Target, a BTB domain-containing protein from Gnathostomata: MQYSHHCEHLLERLNKQREAGFLCDCTIEIGEFQFKAHRNVLASFSEYFGAIYRSTSENNVFLDQSQVKADGFQKLLEFIYTGTLNLDRDI

Starting nanobody, numbered sequentially along the chain: QVQLQESGGGLVQAGGSLRLSCAASGFTFSSYEMGWYRQAPGKEREFVAAITSDGRTLYADSVKGRFTISRDNAKNTVYLQMNSLKPEDTAVYYCAATSFEGTIFDPYWGQGTQVTVSS

All structures and binding effects described here were predicted by computation, and none was measured.

## Candidate 1

R56L+T98W ranked far worse than the parent sequence, here the starting nanobody. Binder Arg56 in CDR2 had formed a salt bridge with target Glu29 and rested against Phe62, while Thr98 in CDR3 lay against target Tyr48. The candidate could not be placed reliably. Leucine cannot keep a salt bridge and tryptophan is much bulkier than threonine, so either mutation could have been responsible.

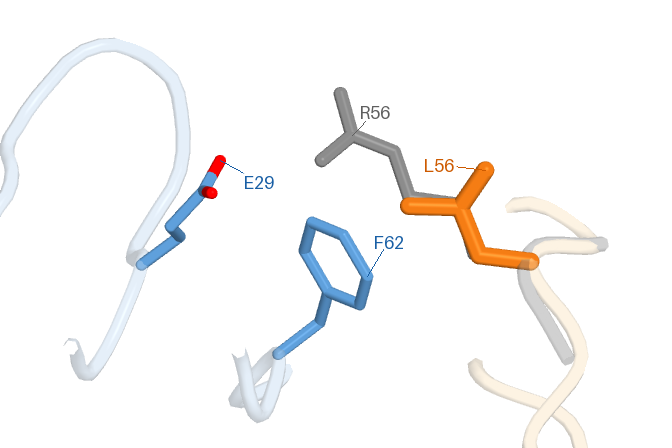
Binder mutation R56L, overlaid on the parent's pose, with the old side chain gray, the new one orange, and target Glu29 and Phe62 blue. Here and below, any dashes link polar atoms that lie close in one sampled model; only those that persist from model to model count as bonds in the text.

## Candidate 2

S99G+F105L gave a poorer predicted binder. In CDR3, Phe105 had packed against target Tyr48, Phe49 and Leu76; leucine kept the aromatic neighbors but traded Leu76 for Leu63, perhaps filling this hydrophobic patch less well. Binder position 99 only grazed target Gln67, before and after.

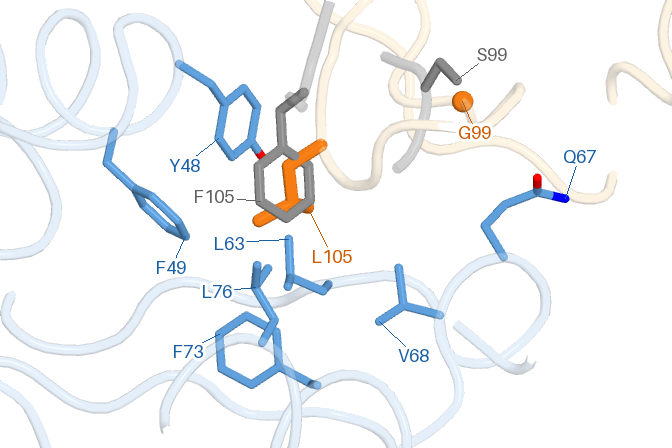
S99G+F105L near target Tyr48, Phe49, Leu63, Gln67 and Leu76.

## Candidate 3

T98L+F105L was predicted to be tolerated, without displacing the parent sequence. Binder Leu98 kept threonine's contact with target Tyr48, but Leu105 merely brushed target Ser46, and binder Glu33 exchanged its hydrogen bond to Tyr48 for one to the target's Asp64 backbone. The contacts did not clearly explain why the lost packing cost so little.

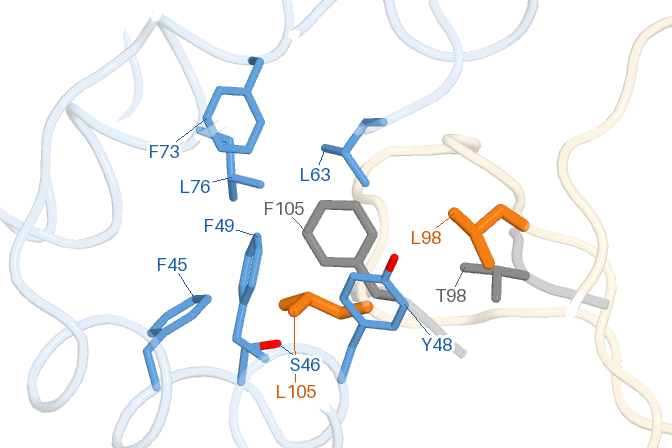
T98L+F105L near target Ser46, Tyr48, Phe49 and Leu76.

## Candidate 4

The calculation strongly disfavored T52K+S53Q. In CDR2, Thr52 had sat against target Asp64, and Ser53 had hydrogen-bonded to it through both backbone and side chain. No dependable binding mode emerged, possibly because longer side chains did not fit so close an approach.

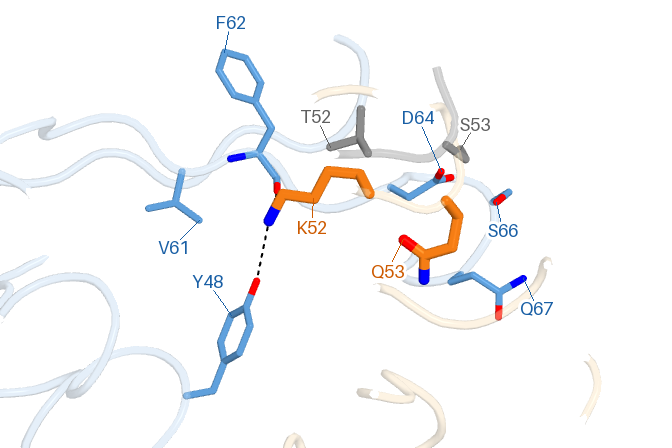
T52K+S53Q near target Phe62, Asp64 and Ser66.

## Candidate 5

L58N+T98N was predicted to diminish binding greatly. Binder Leu58 had leaned on target Thr56 and Glu58, and binder Thr98 on target Tyr48. Polar asparagine may have offered too little nonpolar surface at either site, though the model was too uncertain to show new contacts.

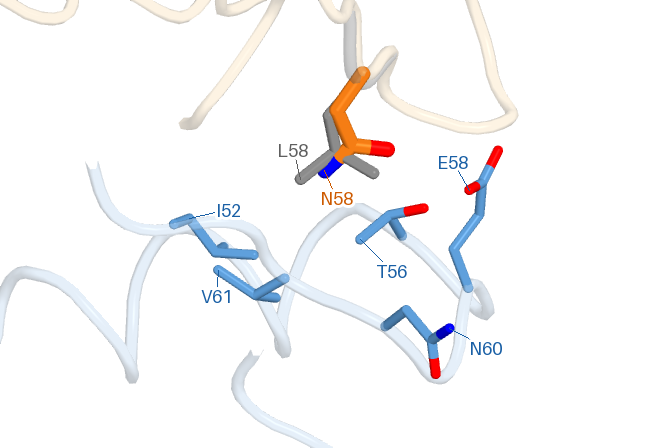
L58N, overlaid on the parent's pose, near target Ile52, Thr56 and Glu58.

## Candidate 6

Y32N+E33I ranked worse. In CDR1, Asn32 replaced tyrosine's packing against target Gln67 with a hydrogen bond. Binder Ile33 lay against target Leu63 and Asp64 but could not make glutamate's hydrogen bond to Tyr48, a possible cost that this pair did not isolate.

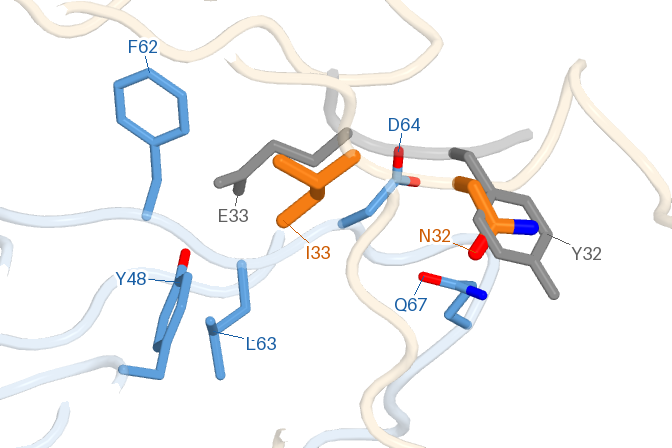
Y32N+E33I near target Tyr48, Leu63, Asp64 and Gln67.

## Candidate 7

T52M+R56W made a far poorer predicted binder. Both mutations enlarged CDR2 residues, Thr52 beside target Asp64 and Arg56 beside target Glu29 and Phe62, and the nanobody found no convincing position. As in candidate 1, removing the charge that paired with Glu29 may have contributed.

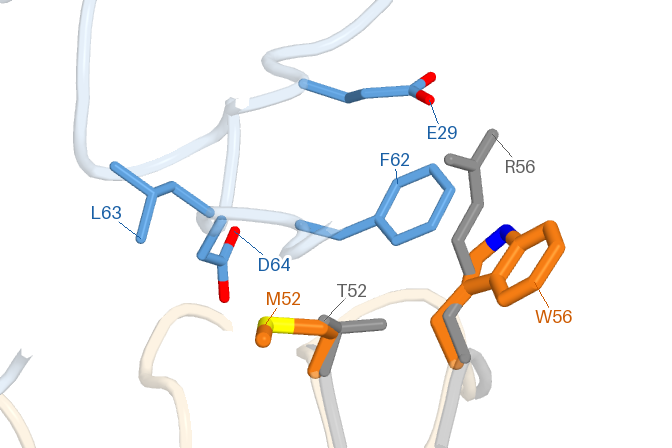
T52M+R56W near target Glu29, Phe62 and Asp64.

## Candidate 8

E33F+G102I was heavily disfavored by the calculation. Binder Glu33 had hydrogen-bonded to target Tyr48, whereas Gly102 in CDR3 had no lasting partner. Without a trustworthy complex, crowding by the new ring and loss of glycine's flexibility both remained plausible causes.

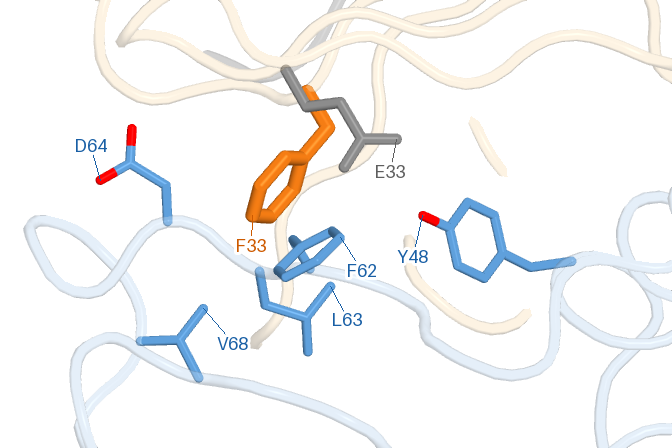
E33F near target Tyr48, Phe62, Leu63 and Asp64.

## Candidate 9

E33H+F100W ranked far worse. The mutations replaced Glu33, the binder's hydrogen-bond partner for target Tyr48, and enlarged the CDR3 ring that had nestled against target Leu63, Gln67 and Val68. The candidate's placement was unresolved, but together with candidate 8 it suggested that rings suited position 33 poorly.

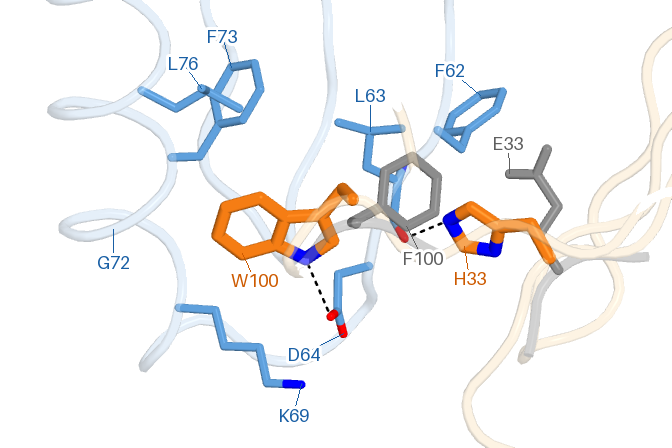
E33H+F100W near target Phe62, Leu63, Asp64 and Phe73.

## Candidate 10

T98L+F100W was predicted to boost binding and became the parent sequence. Binder Trp100 packed against target Tyr48, Leu63 and Val68, a largely nonpolar surface suited to an aromatic ring, while Leu98 only skimmed Tyr48 and Gln67. Binder Leu58 gained contact with target Ile52, although the binder's Glu33 and Phe47 lost hydrogen bonds. Tryptophan could evidently fit here, casting more suspicion on E33H in candidate 9.

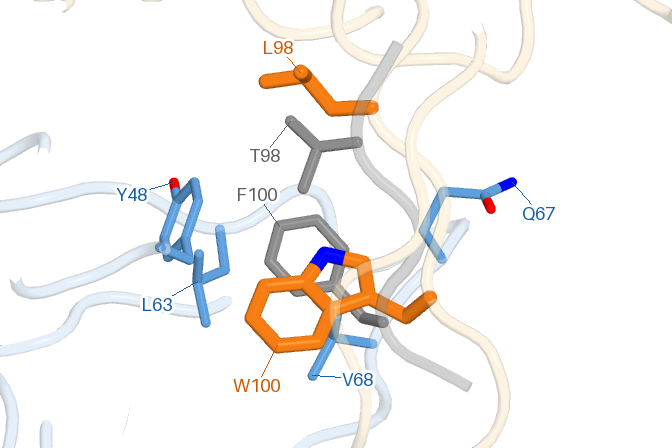
T98L+F100W near target Tyr48, Leu63, Gln67 and Val68.

## Candidate 11

Y59L+F105W was predicted to be damaging relative to the new parent. Binder Phe105 had packed only against target Tyr48, whereas tryptophan also reached Phe49, Leu63, Val68, Phe73 and Leu76. Binder position 59, however, lost its backbone hydrogen bond to target Thr56. Broader contact did not guarantee a better ranking.

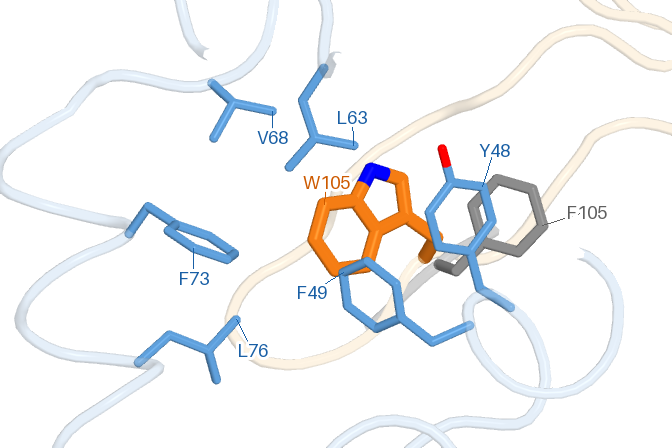
F105W near target Tyr48, Phe49, Phe73 and Leu76.

## Candidate 12

With Y32D+L98S, the nanobody ranked far worse. Its Tyr32 had rested on target Gln67, and its Leu98 had lightly touched Tyr48 and Gln67. No reliable arrangement was found. The smaller side chains may have surrendered packing, or aspartate may have been repelled by target Asp64.

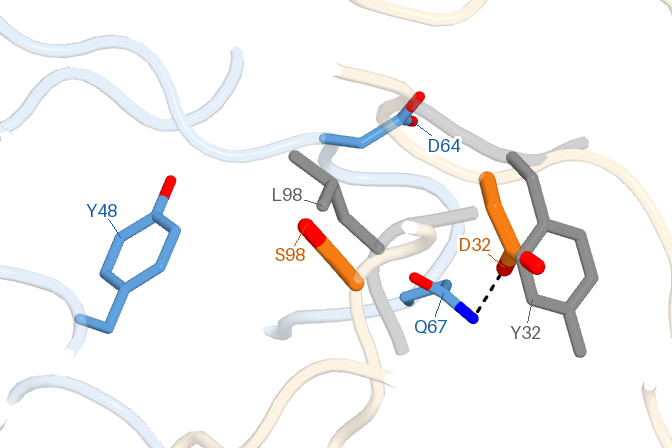
Y32D+L98S near target Tyr48, Asp64 and Gln67.

## Candidate 13

E33Q+L98T produced a better predicted binder and was carried forward. Where the parent's Glu33 had made only glancing contacts, Gln33 hydrogen-bonded to target Tyr48 and the Asp64 backbone and packed against Phe62 and Asp64. The backbones of binder Gln33 and the restored Thr98 both bonded to target Gln67. A neutral amide, able to donate as well as accept hydrogen bonds, probably suited the surroundings of Asp64 better than another negative charge.

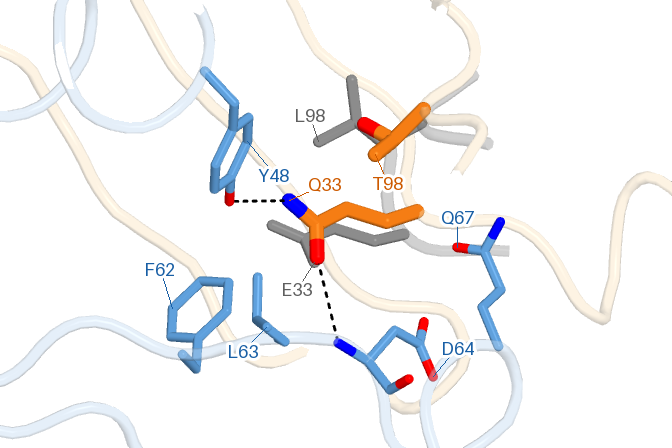
E33Q+L98T near target Tyr48, Phe62, Asp64 and Gln67.

## Candidate 14

Y32S+T103Y ranked about level with the parent sequence and was not kept. Binder Ser32 retained only faint contact with target Gln67 and Asp64. In CDR3, Thr103 had met target Phe45, Leu76 and Phe79, whereas tyrosine met Leu76, Leu85 and Ile91, apparently exchanging one hydrophobic surface for another.

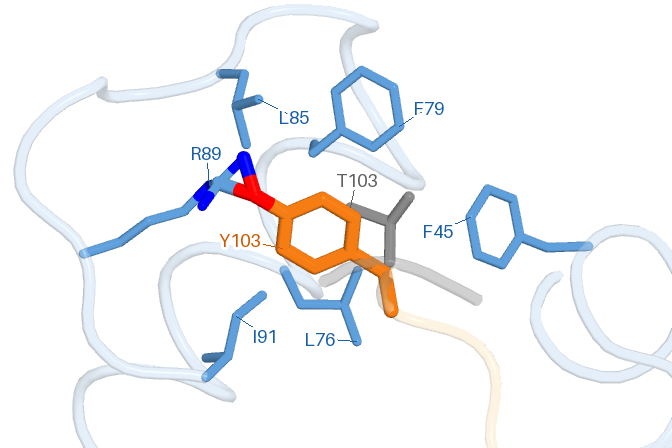
T103Y near target Phe45, Leu76, Phe79, Leu85 and Ile91.

## Candidate 15

The calculation disfavored T57P+F105W. Binder Pro57, like threonine, hardly reached target Phe62, while Trp105 kept target Tyr48 and added Glu47. Binder Gln33 lost its bonds to target Asp64 and Gln67, and binder Thr98 its bond to Gln67, suggesting that the damage was indirect.

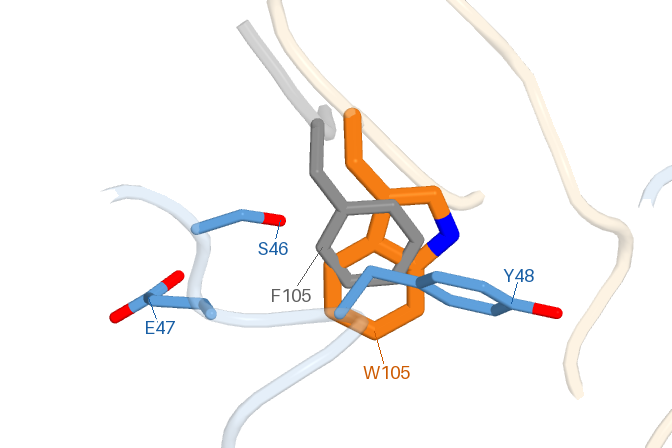
F105W near target Ser46, Glu47 and Tyr48.

## Candidate 16

T57L+Y59T was predicted to diminish binding. Binder position 57 stayed at the fringe of target Phe62, but position 59 lost its backbone hydrogen bond to target Thr56, as in candidate 11. Tyrosine may have helped hold that backbone in place. Binder Gln33 and Thr52 also gave up contacts with target Asp64.

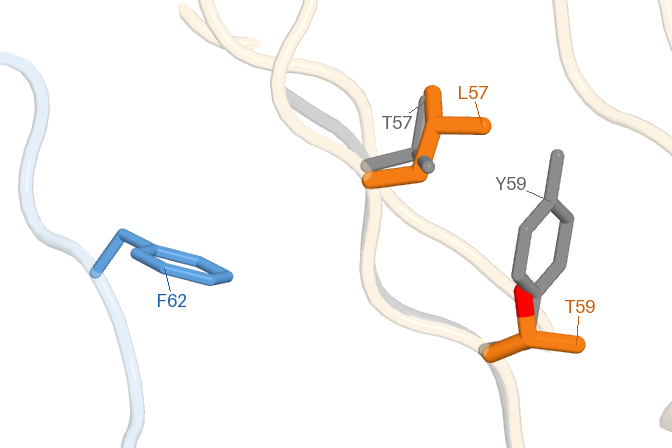
T57L+Y59T shown with target Phe62.

## Candidate 17

Y32N+S99E was predicted to be neutral, and the parent sequence stayed. Binder Asn32 preserved packing against target Gln67 and added a hydrogen bond, while Glu99, like serine, scarcely touched that residue. This tolerance for asparagine pointed to E33I as the likelier liability in candidate 6.

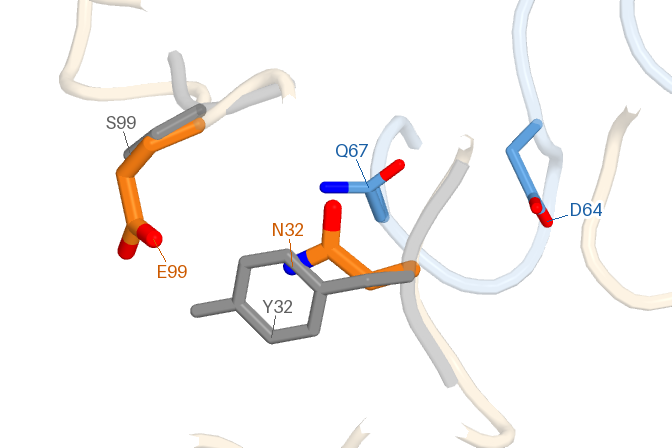
Y32N+S99E near target Asp64 and Gln67.

## Candidate 18

Y32H+W100F was predicted to be advantageous and was retained. Binder His32 lay against target Gln67 as tyrosine had. The restored Phe100 kept tryptophan's contacts with target Tyr48, Leu63 and Val68 and added Gln67, and binder Gln33 gained a bond from its own backbone to target Asp64. The smaller rings may have allowed a closer fit, but neither mutation could be credited alone.

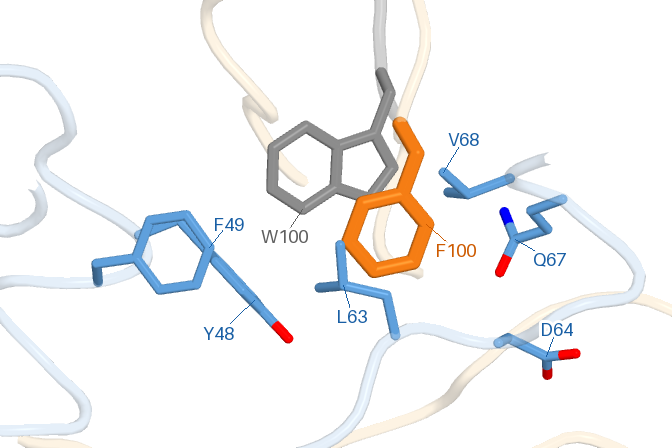
W100F near target Tyr48, Leu63, Gln67 and Val68.

The best-ranked design overall was candidate 18: QVQLQESGGGLVQAGGSLRLSCAASGFTFSSHQMGWYRQAPGKEREFVAAITSDGRTLYADSVKGRFTISRDNAKNTVYLQMNSLKPEDTAVYYCAATSFEGTIFDPYWGQGTQVTVSS

It differed from the start only by Y32H+E33Q, yet ranked far better, with moderate confidence in its predicted interface.

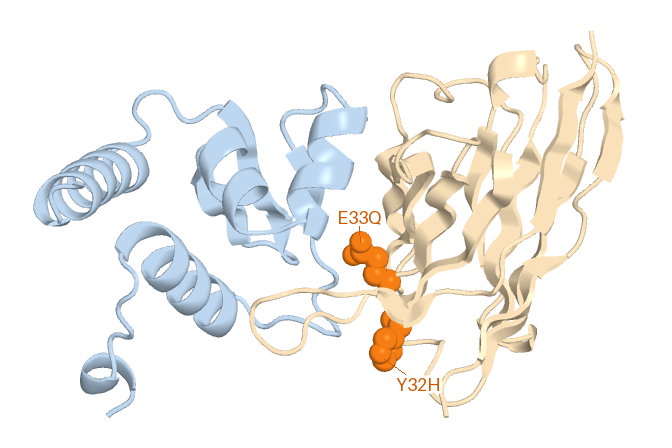
The final complex, with the target pale blue, the binder pale orange, and the binder's changed side chains, His32 and Gln33, as orange spheres.

The predictions favored a neutral hydrogen-bonding glutamine at binder position 33, linking target Tyr48, Asp64 and Gln67, with histidine at the more permissive position 32. In CDR3, Phe100 and Phe105 supplied medium-sized aromatic rings for the hydrophobic surface around target Tyr48 and Leu63, supported by Thr98 and Thr103. In CDR2, the favored designs kept small polar Thr52 and Ser53 at target Asp64, positive Arg56 at target Glu29, nonpolar Leu58, and Tyr59. The framework contributed too: Glu44 and Lys64 formed salt bridges with target Arg54 and Glu58, Phe47 covered target Ala51 and Ile52, and Asp61 hydrogen-bonded along target Ser55 to Ser57.

Because mutations came in pairs, the cautions were inferences. The calculation disfavored candidates with rings or isoleucine at binder position 33, long side chains at 52 or 53, replacements of Arg56, Leu58 or Tyr59, aspartate at 32, tryptophan at 105, or tryptophan, asparagine or serine at 98.